User: The target is an acyl-CoA thioester hydrolase from Alteromonadaceae.

Target sequence: MPDSSPWQYPAPFVVSWKIQEQDIDHYQHVNNVAYLSQQENVAWQHSQSLGLSFEDYKALDRAMVIVRHELDYVKPAFREDELLCATWIVACDGRLQLTREFQYIRANTGETLYRGKTRFICVKLSSGQPARMPRPFAEVYQGAVIPATQGQ

Starting binder: MKKKIYKVEFHYYEEGNLQTFEIESDDLEEFLGDILDAQEFLESRLEEADPSDLSPEERELAEEQLKKLEAVFEEYFEEFLRLEGFRRRFR

Predicted starting complex, target first:
């Protein structure tokens, strides 16, 4: 990559997304719900890459669930666009909360199309009640917090 | 603004003696986390392998205190979410 990266932080976890007809609304742009659906896909893949699996969630009776989104729709995306969809873990308290940021760029131009910030809390999978992050969760997520958000 | 202190007490038996522990913090996020720690503590006592380790009275108290802590957590978690949203919107 050149010395000027299009990413807001170093070391993103990236998933490629080719825009298809089902992602498009009546105005021929990617609909807002599709951007959110992709956030969940990217976050899930990132957690898997860090070593957490559905079996780990089930065995610990824990999950991270979304409590808040802050989304910016910067520029439209169109059918046939290829997006690179990035996520970072920017904060984790090791007990209850995890915060991710997201940035989608158009692959061929490097333009930012979308930014997201999402707050998760730990819950019991069996009841949906908030619960303390188990130590394996805390270790993985805190270890993945990027240094850039710790007072760069 | 006036300093706010968040507090809740919970109770448990240790070696037959009633204990009281007070959770106290001026940081709402820390307070919520401390409640989660207390819940984990009480839950672990209920999961002991030997049933003779806890009397029916001790189990009933632990269950009652878990319900209390859950209710307190729910109340202050709504406040926490509200305060976080307000801070971001007006900064």

Expert: All structures and outcomes here are computed predictions, not laboratory measurements.

User: What does Phe86Met/Arg88Tyr do in the binder's loop?

Expert: The start has no reliable placement, so neither old residue has assignable contacts. The design is more likely to bind, by the model, and becomes the parent. Met86 lies against the target's Val67, Arg68 and Arg119. Tyr88 covers target Val65, Val67, Ile121 and Val123 and hydrogen-bonds to the Gly128 backbone. Together they probably anchor the loop on these largely hydrophobic strands.

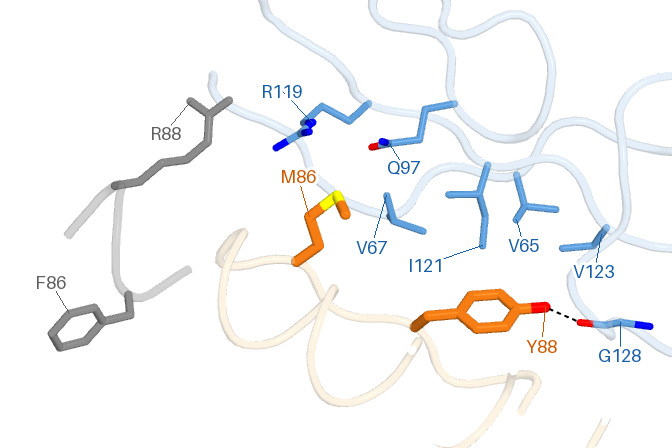
Phe86Met/Arg88Tyr near target Val65, Val67 and Ile121, with the old binder overlaid on the new pose (old side chains gray, new orange, target blue). In every panel, a dashed line is a polar contact in that particular model; the text goes by what most predictions agree on, which may be fewer bonds.

User: Gly85's backbone hydrogen-bonds to target Arg68, and Tyr88 covers that hydrophobic patch. What about Gly85Gln/Tyr88Met?

Expert: This is a poorer predicted binder, with no dependable pose. Losing the ring may matter, but either mutation could be responsible.

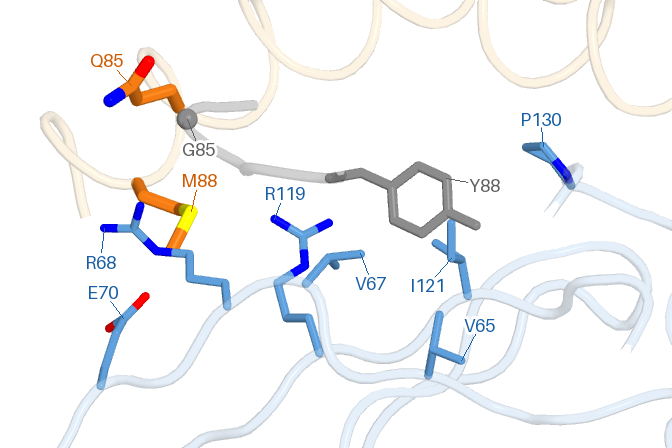
Gly85Gln/Tyr88Met overlaid on the parent's pose, near target Val67, Arg68 and Ile121.

User: And Leu36Asn/Phe80Glu? Leu36, in helix 1, meets target Leu96, Ala131 and Arg132; Phe80, in helix 2, meets Gln97.

Expert: The pair is predicted to be severely damaging, leaving the placement uncertain. Both swaps make a hydrophobic contact polar, probably a poor fit here.

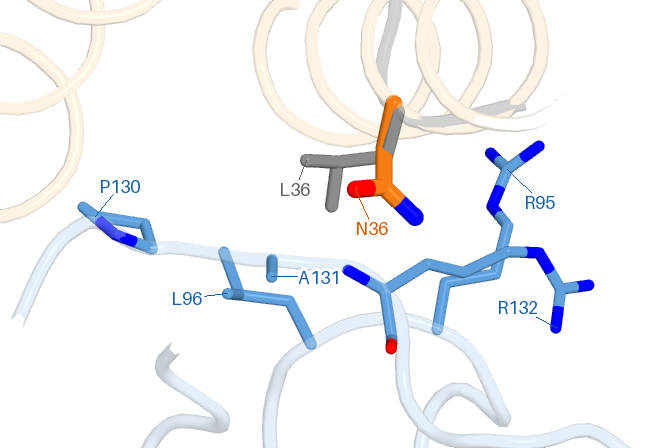
Leu36Asn overlaid on the parent's pose, near target Leu96, Ala131 and Arg132.

User: Leu36His/Glu70Tyr changes the same leucine, plus a helix 2 glutamate that grazes target Gln129.

Expert: The design is far less likely to bind, by the model, and finds no convincing pose. Histidine may suit leucine's partly hydrophobic site poorly, though Tyr70 could share the blame.

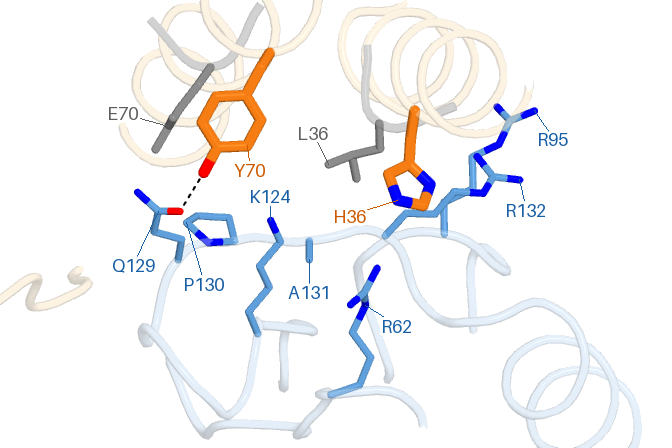
Leu36His/Glu70Tyr near target Gln129, Ala131 and Arg132.

User: What about Glu29Tyr/Arg91Asn? Glu29, in helix 1, hydrogen-bonds to target Gln97 near the similarly charged Asp93. The terminal Arg91 has no lasting contact.

Expert: It is expected to be a weaker binder. Tyr29 rests against both target residues and hydrogen-bonds to Asp93, while Asn91 stays free. Binder Glu43 loses its salt bridge to target Lys124, and binder Glu30 a hydrogen bond to Arg95, perhaps outweighing the new contacts.

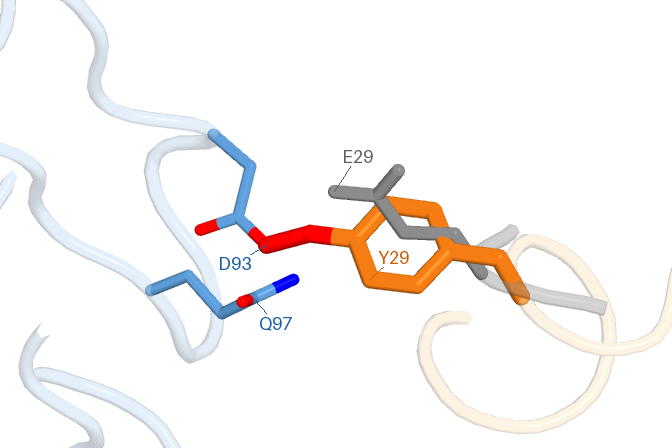
Glu29Tyr beside target Asp93 and Gln97.

User: How does Tyr88His fare alone, on the hydrophobic patch?

Expert: It is predicted to be damaging. His88 sits instead by the target's Arg68 and Glu70, hydrogen-bonding to the latter. The smaller, more polar ring apparently cannot hold the patch.

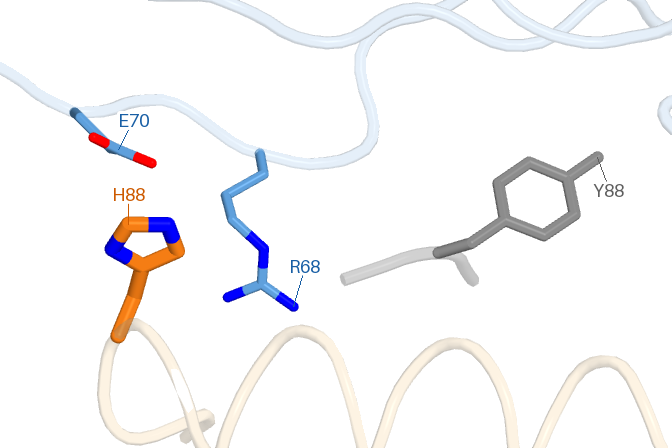
Tyr88His near target Arg68 and Glu70, with the old binder overlaid on the new pose.

User: And Gly85Tyr, where the backbone bonds to target Arg68?

Expert: That gives a poorer predicted binder without a trustworthy pose. A bulky ring may crowd the loop or disturb its shape.

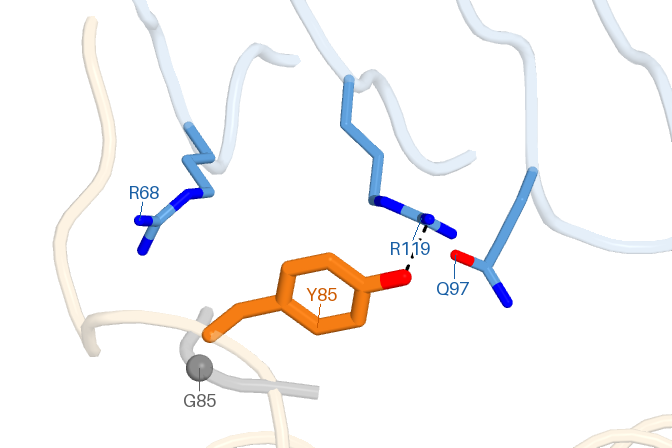
Gly85Tyr near target Arg68, Gln97 and Arg119.

User: Gly33, in helix 1, only brushes target Arg95, and Phe80 meets Gln97. What does Gly33Leu/Phe80Trp do?

Expert: The design is expected to be a stronger binder and becomes the parent. Leu33 contacts target Asp93, Arg95 and Leu96, while Trp80 reaches Leu96 as well as Gln97. More burial around Leu96 may explain the gain.

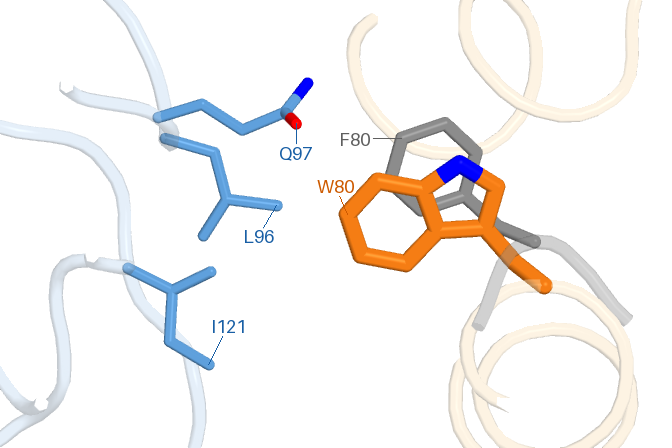
Phe80Trp beside target Leu96, Gln97 and Ile121.

User: What of Glu30Trp/Leu36Phe/Phe90Gln? Glu30 forms a salt bridge with target Arg95, Leu36 still meets Leu96, and the loop's Phe90 lies along target Gly128, Gln129 and Pro130.

Expert: This is a much poorer predicted binder, with no reliable placement. A lost charge pair, crowding and lost ring contacts could each contribute.

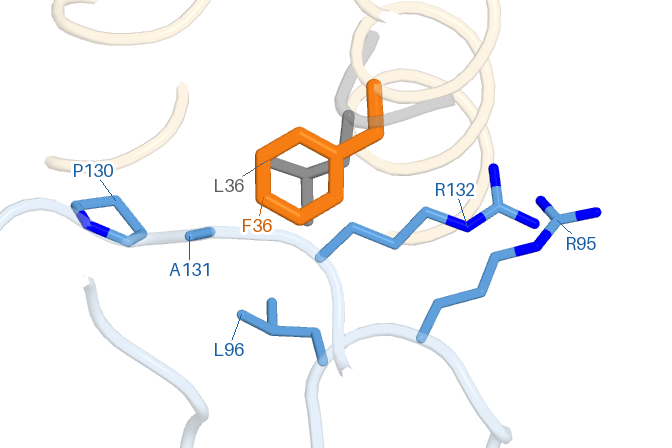
Leu36Phe near target Arg95, Leu96 and Arg132.

User: Leu33Gly removes the side chain touching target Asp93, Arg95 and Leu96. What follows?

Expert: It is predicted to be tolerated, with about the same outcome, and the parent stays. Gly33 merely skims Arg95, and binder Trp80 loses contact with Leu96. This suggests that Trp80 supplied most of the earlier gain, though not necessarily through Leu96.

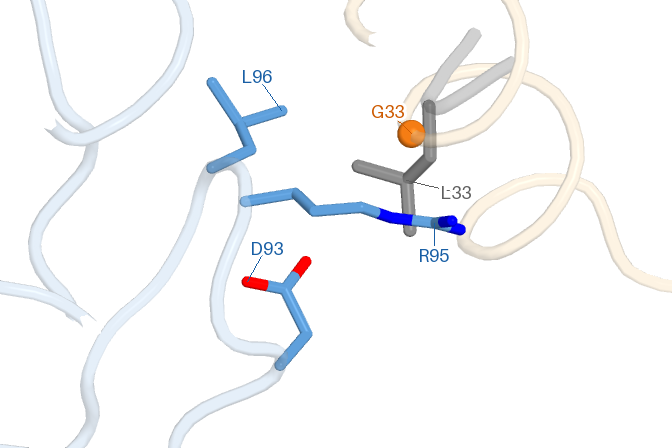
Leu33Gly beside target Asp93, Arg95 and Leu96.

User: What about Tyr88Trp, where tyrosine covers the patch and bonds to target Gly128?

Expert: The design is less likely to bind, by the model. Trp88 keeps no stable contact, and binder Arg87 loses its backbone hydrogen bond to target Val67. Tyrosine's size and hydroxyl seem to fit better than either replacement ring.

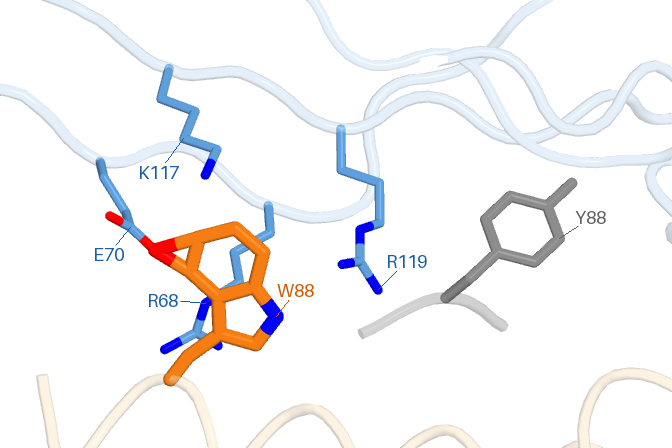
Tyr88Trp near target Arg68, Glu70 and Arg119, with the old binder overlaid on the new pose.

User: And Leu33Trp/Gly85Ala, at the contacts with target Leu96 and Arg68 respectively?

Expert: A far weaker binder is expected, and its pose is unresolved. Tryptophan may overfill its site, or alanine may disturb the loop; this design cannot separate them.

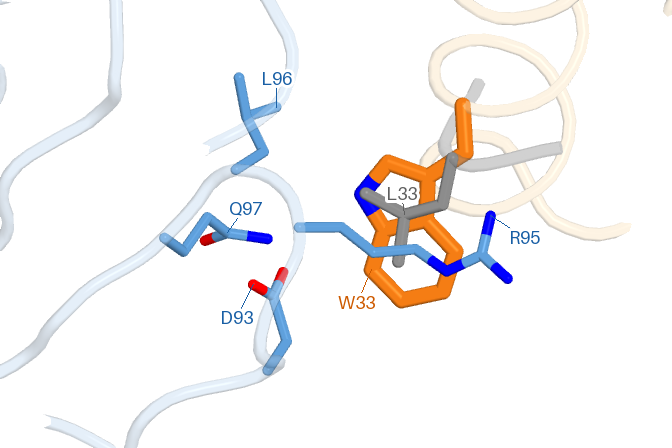
Leu33Trp near target Asp93, Arg95 and Leu96.

User: Binder Glu70 now touches and hydrogen-bonds to target Gln129. What does Glu70Met do?

Expert: It is predicted to be advantageous and is carried forward. Met70 stays against Gln129, which now hydrogen-bonds to binder Gln39, although binder Glu30 loses its salt bridge. Methionine probably covers this target loop without the cost of partly burying a charge.

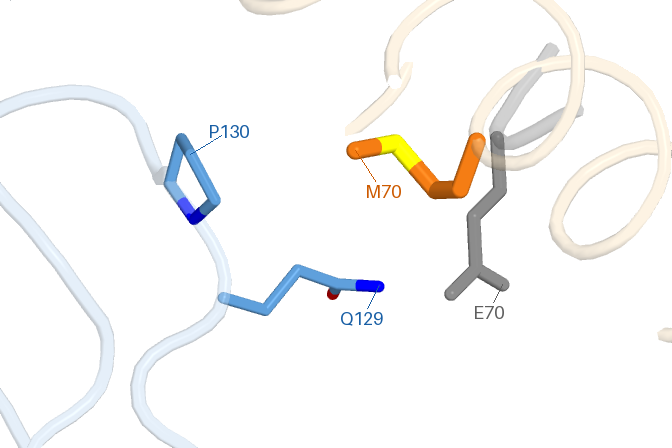
Glu70Met beside target Gln129 and Pro130.

User: How about Glu29Lys/Gly85Asn/Phe90Arg? Glu29 sits by target Asp93 and Gln97, Gly85 bonds to Arg68, and Phe90 lines Gly128 to Pro130.

Expert: This better predicted binder becomes the parent. Lys29 forms a salt bridge with Asp93 and keeps the Gln97 hydrogen bond. Asn85 retains the backbone bond and leans against Arg68, so glycine is not essential there. Arg90 touches Gly128 and Gln129, and binder Glu30 regains its bridge. Turning repulsion into attraction at Asp93 plausibly helps, but no mutation is isolated.

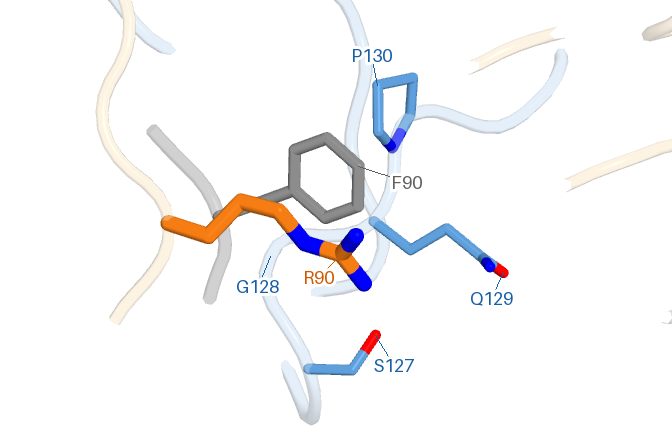
Phe90Arg beside target Gly128, Gln129 and Pro130.

User: What happens with Leu36Phe/Arg91Tyr? Leu36 meets target Leu96, Ala131 and Arg132, while Arg91 remains free.

Expert: The design is expected to be a weaker binder. Phe36 adds contact with target Arg95, and Tyr91 grazes Ser126 and Ser127. Binder Glu43 gains a salt bridge to target Arg132, but binder Glu30 and Asp34 lose theirs to Arg95. The larger Phe36 may shift helix 1, though Tyr91 could contribute.

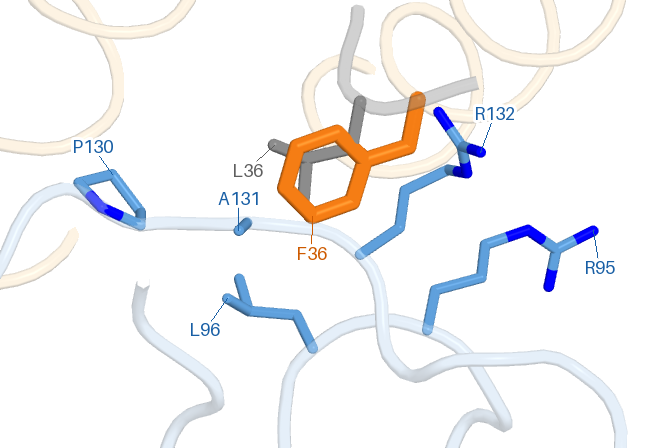
Leu36Phe among target Arg95, Leu96, Ala131 and Arg132.

User: And Glu74Ala, where the helix 2 glutamate just brushes target Pro130?

Expert: It is predicted to be damaging. Ala74 makes no lasting contact, and binder Gln39 loses hold of target Gln129 and Ala131. The effect may be indirect, since Glu74's own contact explains little.

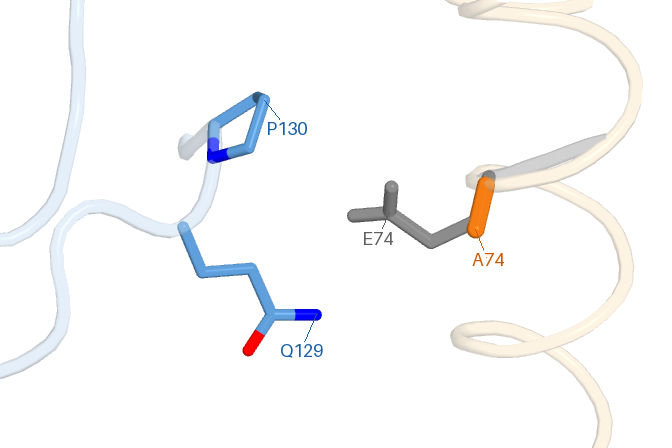
Glu74Ala near target Gln129 and Pro130.

User: Which design comes out best, and what does this target want?

Expert: The Glu29Lys/Gly85Asn/Phe90Arg design, which also carries Leu33, Met70, Trp80, Met86 and Tyr88, is far more likely to bind than the start, by the model, and has a confidently predicted interface.

Its sequence: MKKKIYKVEFHYYEEGNLQTFEIESDDLKEFLLDILDAQEFLESRLEEADPSDLSPEERELAEEQLKKLMAVFEEYFEEWLRLENMRYRRR

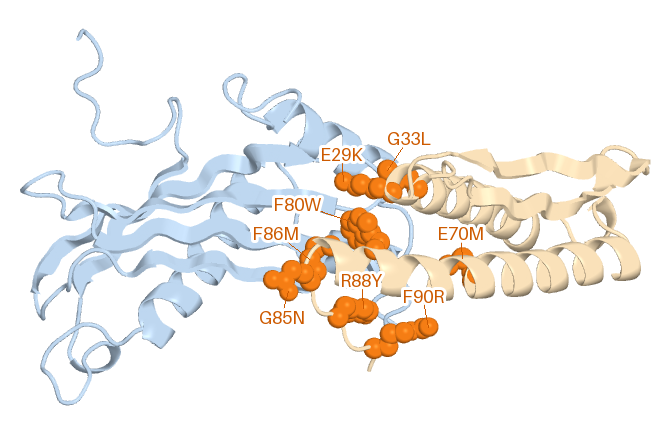
The final complex, with the target pale blue, the binder pale orange and side chains differing from the start as orange spheres.

The predictions favor a binder loop anchored on the target's strands, with Tyr88 over Val65, Val67, Ile121 and Val123, Met86 alongside, and backbone hydrogen bonds from positions 85 and 87. On the helices they favor hydrophobic side chains: Leu36 and Trp80 around target Leu96, and Met70, Phe73 and Phe77 along target Gln129 and Pro130. Position 33 accepts leucine or glycine.

Complementary charges surround these contacts. Binder Glu30, Asp34, Asp37, Glu40, Glu43 and Glu84 face the target's arginines and Lys124, while binder Lys29 pairs with target Asp93. Most of these pairs are not tested individually.

The predictions argue against histidine or tryptophan at 88, tyrosine at 85 and alanine at 74. Polar or aromatic replacements for Leu36, glutamate at 80 and tryptophan at 30 or 33 also look unfavorable, though each appears only alongside other mutations.